Interviewer: This site on a rhodanese domain-containing protein from Sphingobacterium mixes oily helical side chains with polar loops and charges of both signs. How does a nanobody cover the oily parts without stranding polar groups away from water?

The target sequence is: MIKILTLPEFKAQIENKPVQLLDVRTEMEYDLGKIEGSTLINVQSSDFEELAAQKVNLDEPIYLYCRSGMRSQIAAKLLENIGAKEIYDLQGGYVSWIQNNK

The starting nanobody is: QVQLQESGGGLVQPGGSLRLSCAASGFDFSSSLMSWVRQAPGEGREWVSSIYTSSGRTYYDDSVKGRFTIARDNVKNTLYLLMDSLKSDDTAVYYCTTVVEDEETGDDTDVWGQGTQVTVSS

Backbone model:
């Protein structure tokens, strides 16, 4: 199951509880700014599925984002392909996040 | 200057086949995640297929699995979509797309071709 969440929904679900939060952007983007608590797994890397299998519990909910939404939609499909069951994607990505938190 | 140029679209009957091509230049094609996305009239964009050009690993939307084949040629820097058993629902403009990192700014840029029209009519 893949669901796109609005910023308020995403923020409400990741605040005040431990969640699996993935940043699927590049390392350079991550170093310049990220959502606190996120783990970087770059979807453009061909070892994305192997890294996700090592770092993420596929049986638990996964929250993910990219810069603006396209890469994270692709990443969600790849995660579902390897057995992820519950995936939430931030609508508008990190750009949306920083516009509403600064 | 990063460029993507699609070709190979056309009019076909249901059950027919087409081969789309996407000529790529201006970036490291052989280390990319390349994708096909389509857009039917009045609809949003729909992801079709992706390939990691380095490993050759492929992914498909369920609606095209078994009928479409994505491929790449790292010598010619060309992405392909082989479409078999075409249906009227496959009628759309098909785009190849990727994300390229601008090393000067650190920003990623979505790159899209101009698209190629595929029309499946009975």
């Amino acid at each position: 199951m893949i669901k796109i969440l609005t910023l308020p929904e995403f923020k409400a679900q990741i605040e005040n509880k431990p969640v699996q939060l993935l940043d699927v952007r590049t390392e350079m983007e991550y170093d310049l700014g990220k959502i606190e608590g996120s783990t970087l797994i770059n979807v453009q890397s061909s070892d994305f599925e192997e890294l996700a299998a090592q770092k993420v519990n596929l049986d638990e909910p996964i929250y993910l984002y990219c810069r603006s939404g396209m890469r994270s939609q692709i990443a969600a499909k790849l995660l579902e392909n390897i057995g992820a069951k519950e995936i939430y994607d931030l609508q508008g990505g990190y750009v949306s996040w920083i516009q509403n938190n600064k | 200057q990063v460029q993507l140029q699609e070709s190979g679209g056309g009019l076909v009957q249901p059950g027919g086949s087409l081969r789309l091509s996407c000529a790529a230049s201006g970036f490291d094609f052989s280390s990319s995640l390349m994708s096909w996305v389509r857009q039917a009239p009045g609809e949003g964009r729909e992801w079709v297929s992706s390939i990691y050009t380095s490993s050759g690993r492929t992914y498909y939307d369920d609606s095209v699995k078994g009928r479409f084949t994505i491929a790449r040629d790292n010598v010619k820097n060309t992405l392909y979509l082989l479409m078999d058993s075409l249906k009227s629902d496959d009628t759309a403009v098909y785009y190849c797309t990727t994300v390229v990192e601008d090393e000067e700014t650190g920003d990623d840029t979505d790159v899209w071709g101009q698209g190629t029209q595929v029309t499946v009519s009975s």

Designer: It has to match both shape and chemistry, which we can examine swap by swap. Every structure and effect on binding described here comes from computation, not experiment. Each variant is compared with the parent, the best design so far. Numbering is sequential along each chain and follows no antibody scheme.

Interviewer: What does Y52->T do, in the binder's CDR2?

Designer: It gives a far poorer predicted binder. Tyrosine hydrogen-bonds to the backbone of target V43 and lies against Q44, S45, S46 and L78. Threonine probably cannot span that surface, and the binder has no reliable placement.

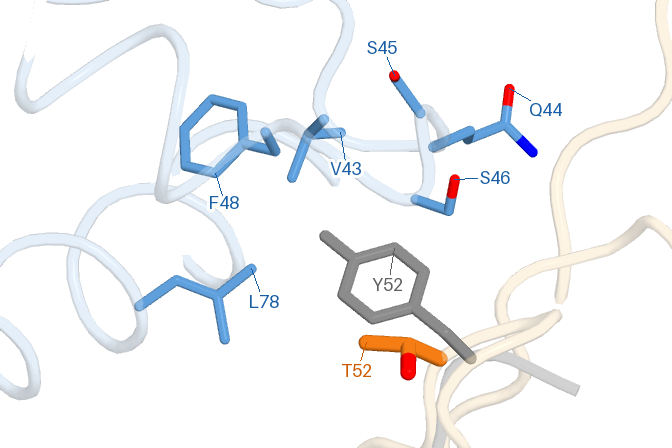
Y52->T near target V43, Q44, S45, S46 and L78, with the old side chain gray, the new one orange and target residues blue. Here and below, any dashes link polar atoms that lie close in one sampled model; the description keeps to bonds found in a majority of the models.

Interviewer: And R57->N, also in CDR2?

Designer: That is computed to be neutral. Arginine forms salt bridges with target E49 and E50, while asparagine makes no lasting contact. Perhaps the bridges barely repay the cost of taking charges from water.

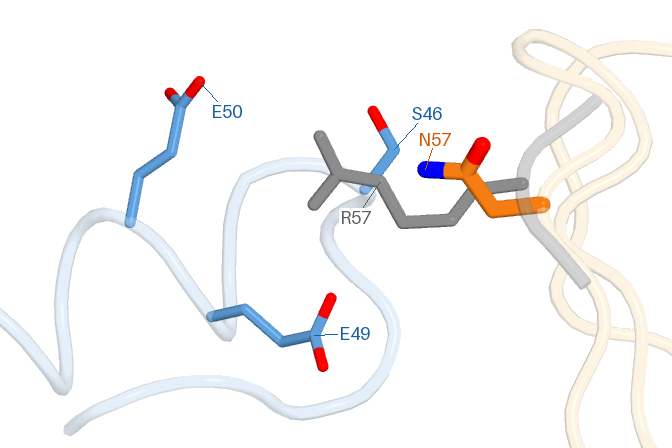
R57->N near target E49 and E50.

Interviewer: What about D108->K, in CDR3?

Designer: The swap is computed to be unfavorable. Aspartate sits near the like charge of target E29, but pairs with R71 and uses its backbone to hydrogen-bond to R67. Lysine gives up those bonds and rests on target T26 and E29. Gains elsewhere, including a salt bridge from binder D62 to target K77, do not compensate.

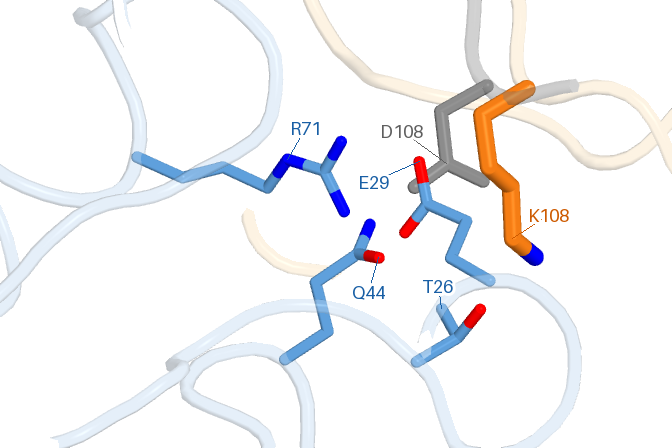
D108->K near target T26, E29 and R71.

Interviewer: How does L33->F fare, in CDR1?

Designer: Predicted binding hardly changes. Phenylalanine keeps leucine's contacts with target V43 and Q44 and reaches I74. Losses elsewhere may offset that: binder D108 loses its bridge to target R71, and binder W112 leaves target M70.

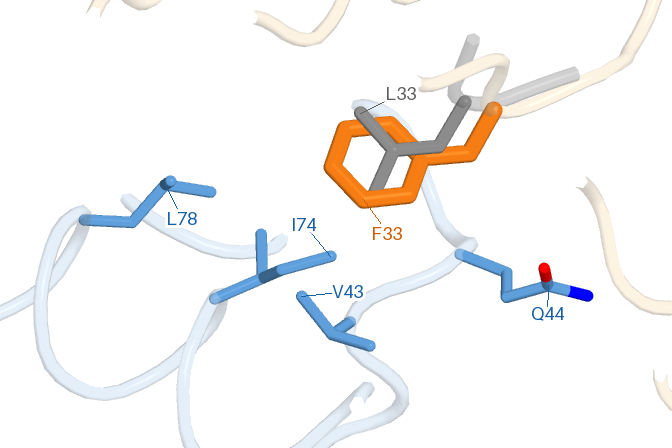
L33->F near target V43, Q44 and I74.

Interviewer: What happens with Y52->W?

Designer: It is computed to be strongly unfavorable, and the complex has no dependable geometry. Tryptophan is aromatic too, but its wider ring and lack of a hydroxyl probably keep it from reproducing tyrosine's bond to target V43.

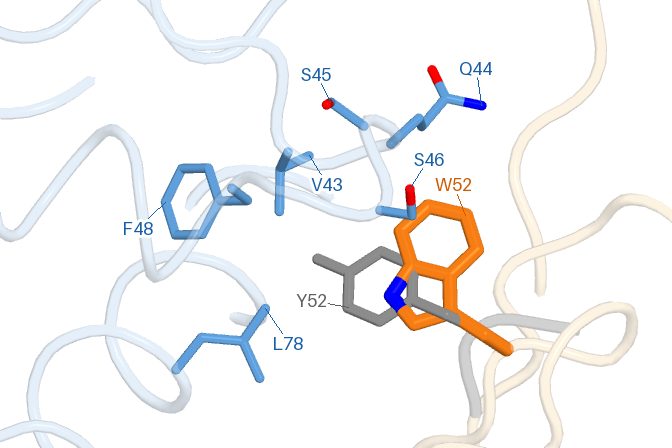
Y52->W near target V43, S45, S46 and L78.

Interviewer: And V99->E, in CDR3?

Designer: This variant is a poorer predicted binder. Valine sits against target Q44 and R71. Glutamate could in principle pair with that arginine, but no trustworthy arrangement emerges. Burying a longer, charged side chain may be the difficulty.

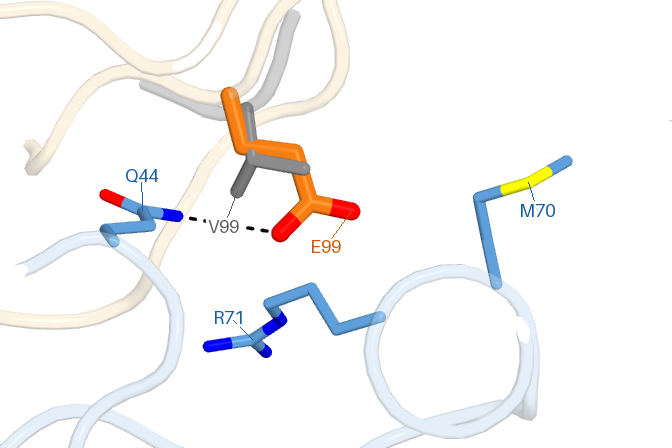
V99->E near target Q44, M70 and R71.

Interviewer: Further along that loop, what does E101->S do?

Designer: Its computed effect is negligible. Glutamate leans on target M28 and serine has no stable partner, so that contact appears dispensable.

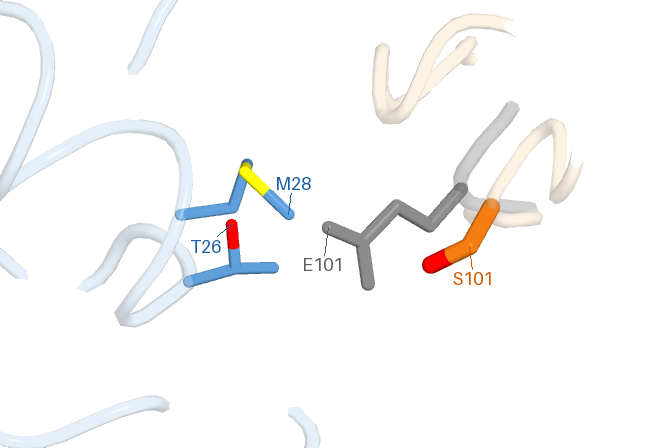
E101->S near target T26 and M28.

Interviewer: How about R57->S?

Designer: It is predicted to bind about as well as the parent. The bridges to target E49 and E50 vanish with nothing in their place, as they do with asparagine.

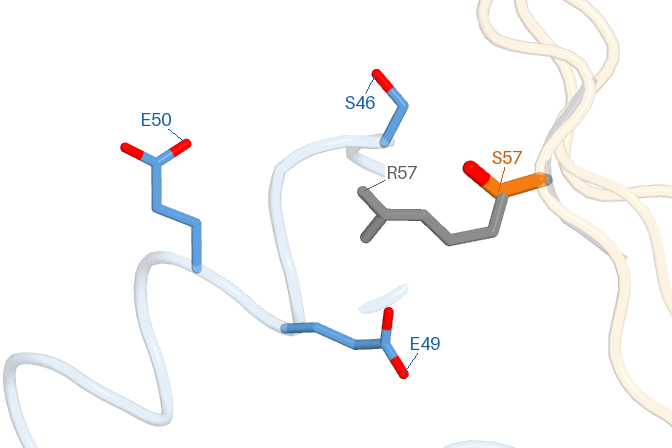
R57->S near target E49 and E50.

Interviewer: What comes of Y52->S?

Designer: A much poorer predicted binder, with no well-defined pose. Serine retains a hydroxyl, but probably holds it too far from target V43, and has no ring to cover the neighboring loop.

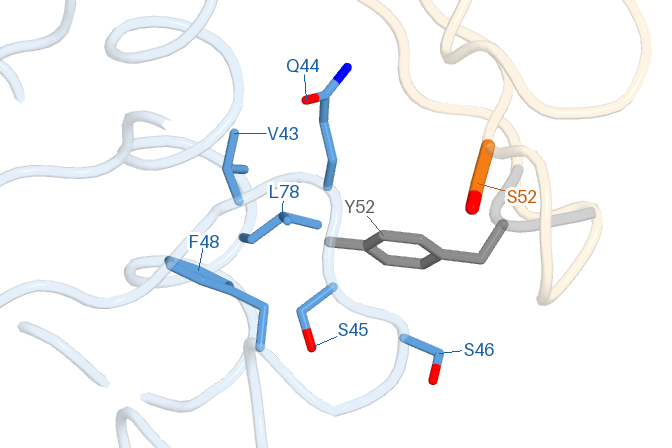
Y52->S near target V43, Q44, S45 and S46.

Interviewer: And R57->K?

Designer: The prediction is essentially unchanged. Lysine keeps the positive charge, yet only grazes target E49 where arginine bridges to E49 and E50. Neither charge nor length seems to matter much here.

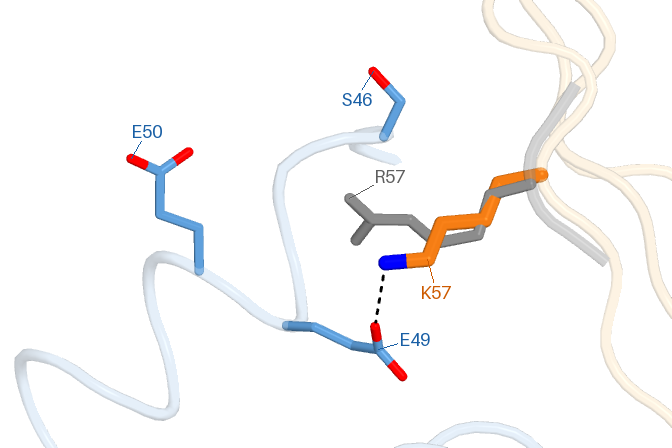
R57->K near target E49 and E50.

Interviewer: What does L33->Y do?

Designer: That swap is computed to be highly unfavorable. Leucine's fit against target V43 and Q44 gives way to an uncertain placement. Since phenylalanine is tolerated, the added hydroxyl is the likely cause, perhaps crowded or left without a partner near target I74.

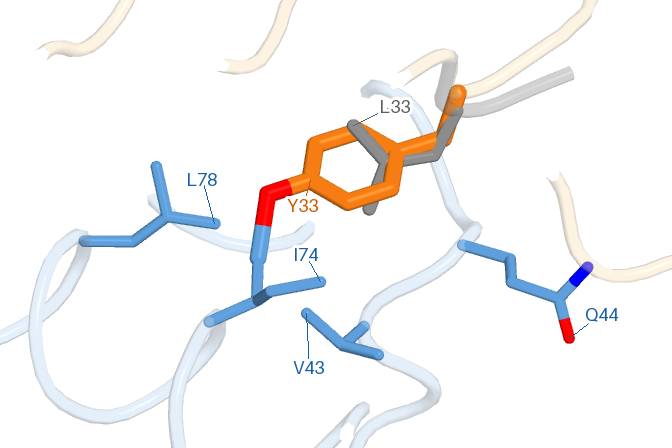
L33->Y near target V43, Q44 and I74.

Interviewer: And S54->Q, in CDR2?

Designer: It is neutral in the prediction. Serine and glutamine both merely brush target S46, so the extra length finds no apparent use.

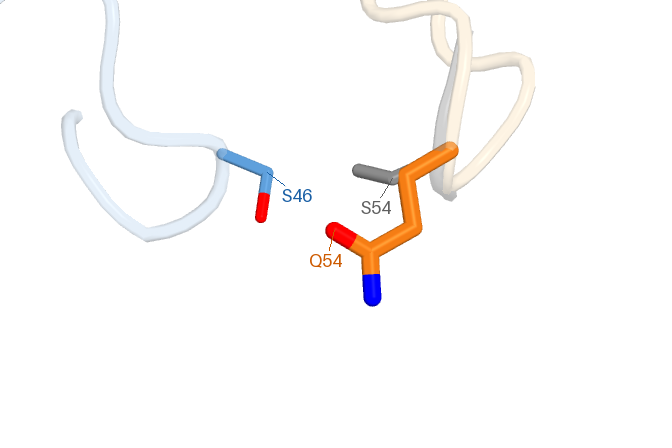
S54->Q near target S46.

Interviewer: How does D107->I fare, in CDR3?

Designer: It is a better predicted binder and becomes the parent. Aspartate has no persistent contact, whereas isoleucine lies against target R67, plausibly because arginine offers a hydrocarbon stem as well as a charge. The interface also shifts: binder Y59 and the Y60 backbone engage target N81, and binder D110 meets target M70. Packing is lost between binder Y59 and target E49, and between binder D108 and target E29. The benefit may therefore not be purely local.

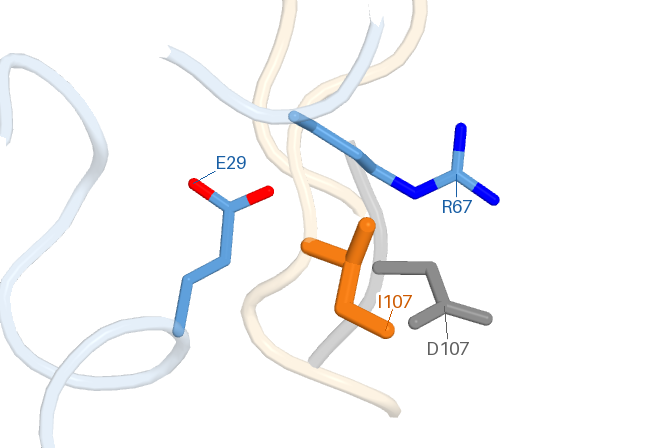
D107->I near target E29 and R67.

Interviewer: With I107 in place, what about Y52->M?

Designer: It is computed to be very unfavorable. Tyrosine in this parent still bonds to target V43 and covers S45, S46 and L78, while methionine leaves the pose unresolved. A flexible, oily chain apparently cannot replace the ring and hydroxyl.

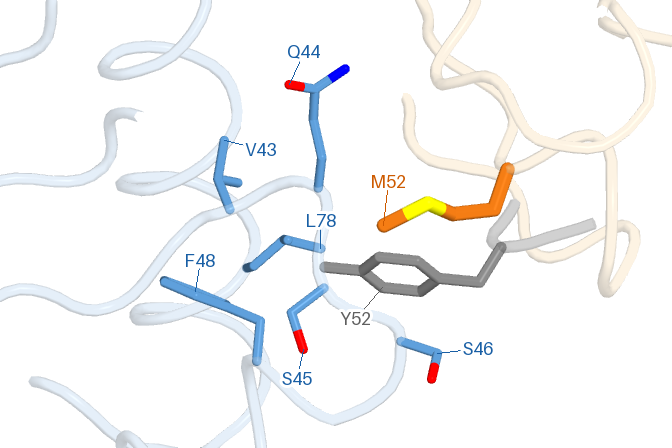
Y52->M near target V43, S45, S46 and L78.

Interviewer: And S55->Q, in CDR2?

Designer: Predicted binding stays level, so serine remains. It only skims target S46, whereas glutamine hydrogen-bonds to that residue's backbone. The new bond may simply replace one with water.

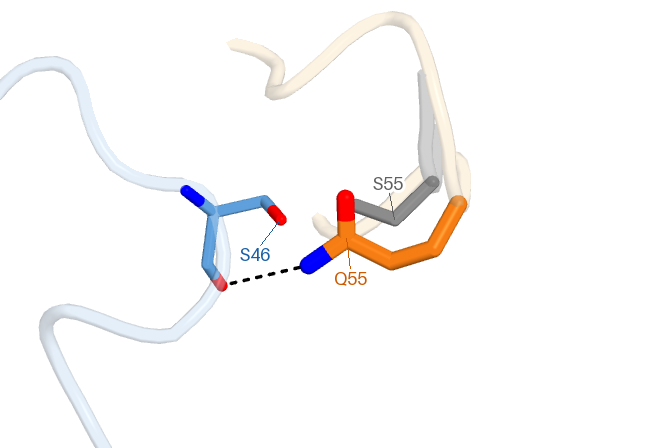
S55->Q near target S46.

Interviewer: What happens with D108->Y?

Designer: The result is a poorer predicted binder. Aspartate here has a salt bridge to target R71 and a backbone hydrogen bond to E29. Tyrosine trades these for a hydrogen bond to target T26 and packing across T26, M28 and E29. Binder L33 and W47 gain contacts, but binder I107 leaves target R67, and binder Y59 and Y60 leave target N81. The bulky ring may push the binder out of a better arrangement.

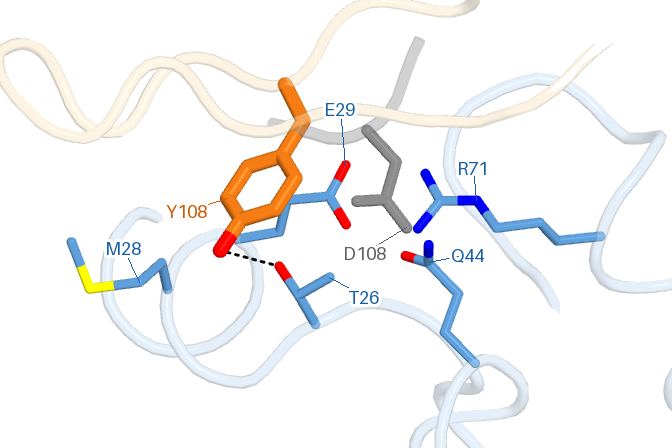
D108->Y near target T26, M28, E29 and R71.

Interviewer: How about S50->F, in CDR2?

Designer: It is computed to make little difference and is not kept. Serine scarcely reaches target I74, while phenylalanine presses on I74 and K77, and binder L33 and W47 gain packing. In exchange, binder Y52 loses target L78, and the hydrogen bonds to target E49 and N81 disappear. The gains and losses seem to cancel.

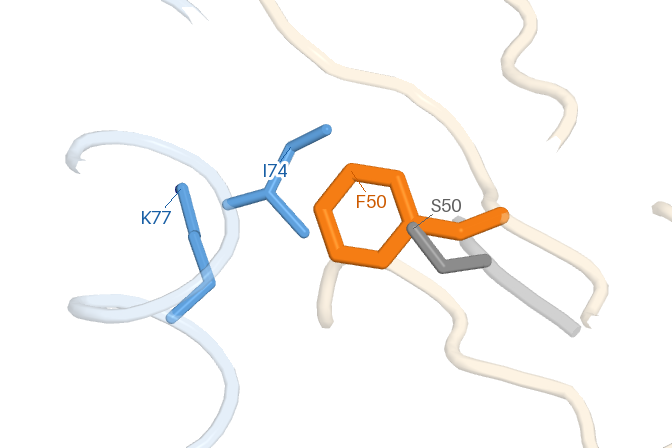
S50->F near target I74 and K77.

Interviewer: What does D108->A do?

Designer: This swap is computed to be favorable, and it joins I107 in the parent. Alanine gives up the bridge to target R71, and its backbone bonds to target R67 instead of E29. Binder Y59 also regains its packing on target E49. A likely explanation is that alanine removes the repulsion from target E29 without adding bulk. Lysine and tyrosine remove the negative charge too, but may be too large.

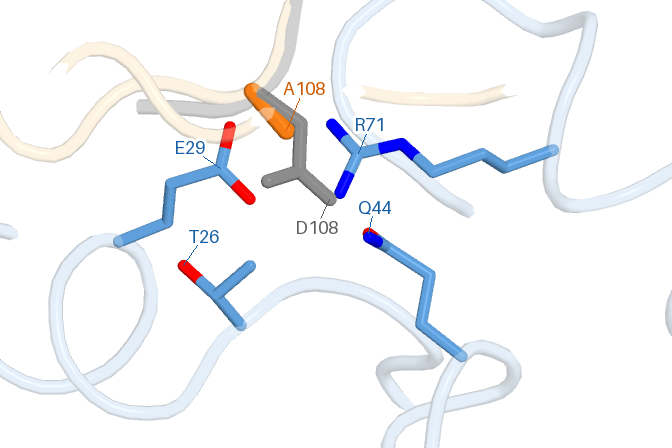
D108->A near target E29 and R71.

Interviewer: And V99->A?

Designer: It is a far better predicted binder and is carried forward. Alanine keeps valine's backbone hydrogen bond to target Q44 and its contact with R71. Packing against target Q44 goes, as does that of binder Y59 on target E49. These contacts do not explain so large a gain. A smaller side chain may relieve crowding, which would also fit the result with glutamate.

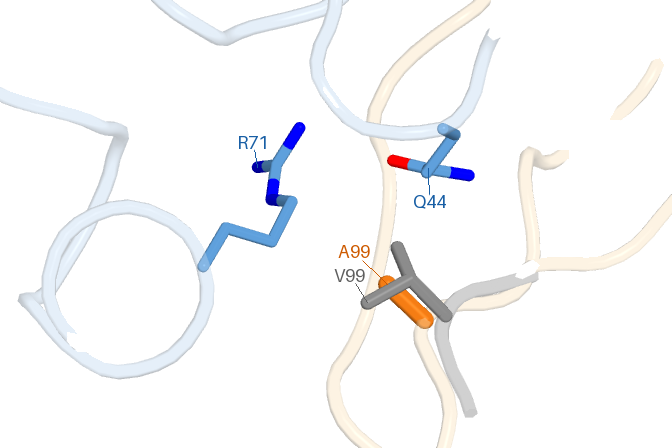
V99->A near target Q44 and R71.

Interviewer: Which design comes out best overall?

Designer: The one carrying V99->A + D107->I + D108->A, a far better predicted binder than the start, with a confidently modelled interface.

Its sequence is: QVQLQESGGGLVQPGGSLRLSCAASGFDFSSSLMSWVRQAPGEGREWVSSIYTSSGRTYYDDSVKGRFTIARDNVKNTLYLLMDSLKSDDTAVYYCTTAVEDEETGIATDVWGQGTQVTVSS

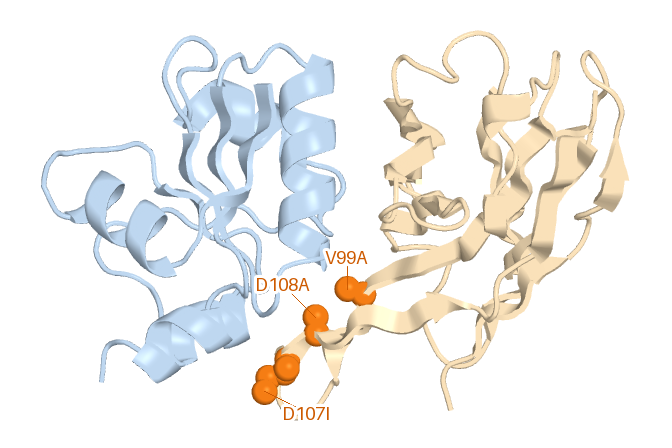
The whole final complex, with the target pale blue, the binder pale orange and the side chains of V99->A + D107->I + D108->A as orange spheres.

Interviewer: So what does this target want from a binder?

Designer: The predictions favor tyrosine at binder position 52, bonding to the backbone of target V43 and covering S45, S46 and L78. Around it, binder L33 meets target V43, and binder Y59 engages target E49, L78 and N81. The framework takes part too, with W47 and D61 on target K77 and W112 on target M70, although no swap tests these or Y59.

In CDR3, they favor small, uncharged side chains at 99 and 108, where the binder's backbone makes the hydrogen bonds: in the final model, A99 to target Q44, and A108 to target E29 and R71. At binder position 107 they prefer hydrophobic isoleucine to aspartate, and it ends up against target E29.

They argue against replacing binder Y52, or placing tyrosine at 33, glutamate at 99 or bulky residues at 108. The swaps at binder positions 50, 54, 55, 57 and 101 matter little, even when contacts appear or vanish. Overall, the predictions favor keeping the CDR2 tyrosine and presenting a compact, less acidic CDR3.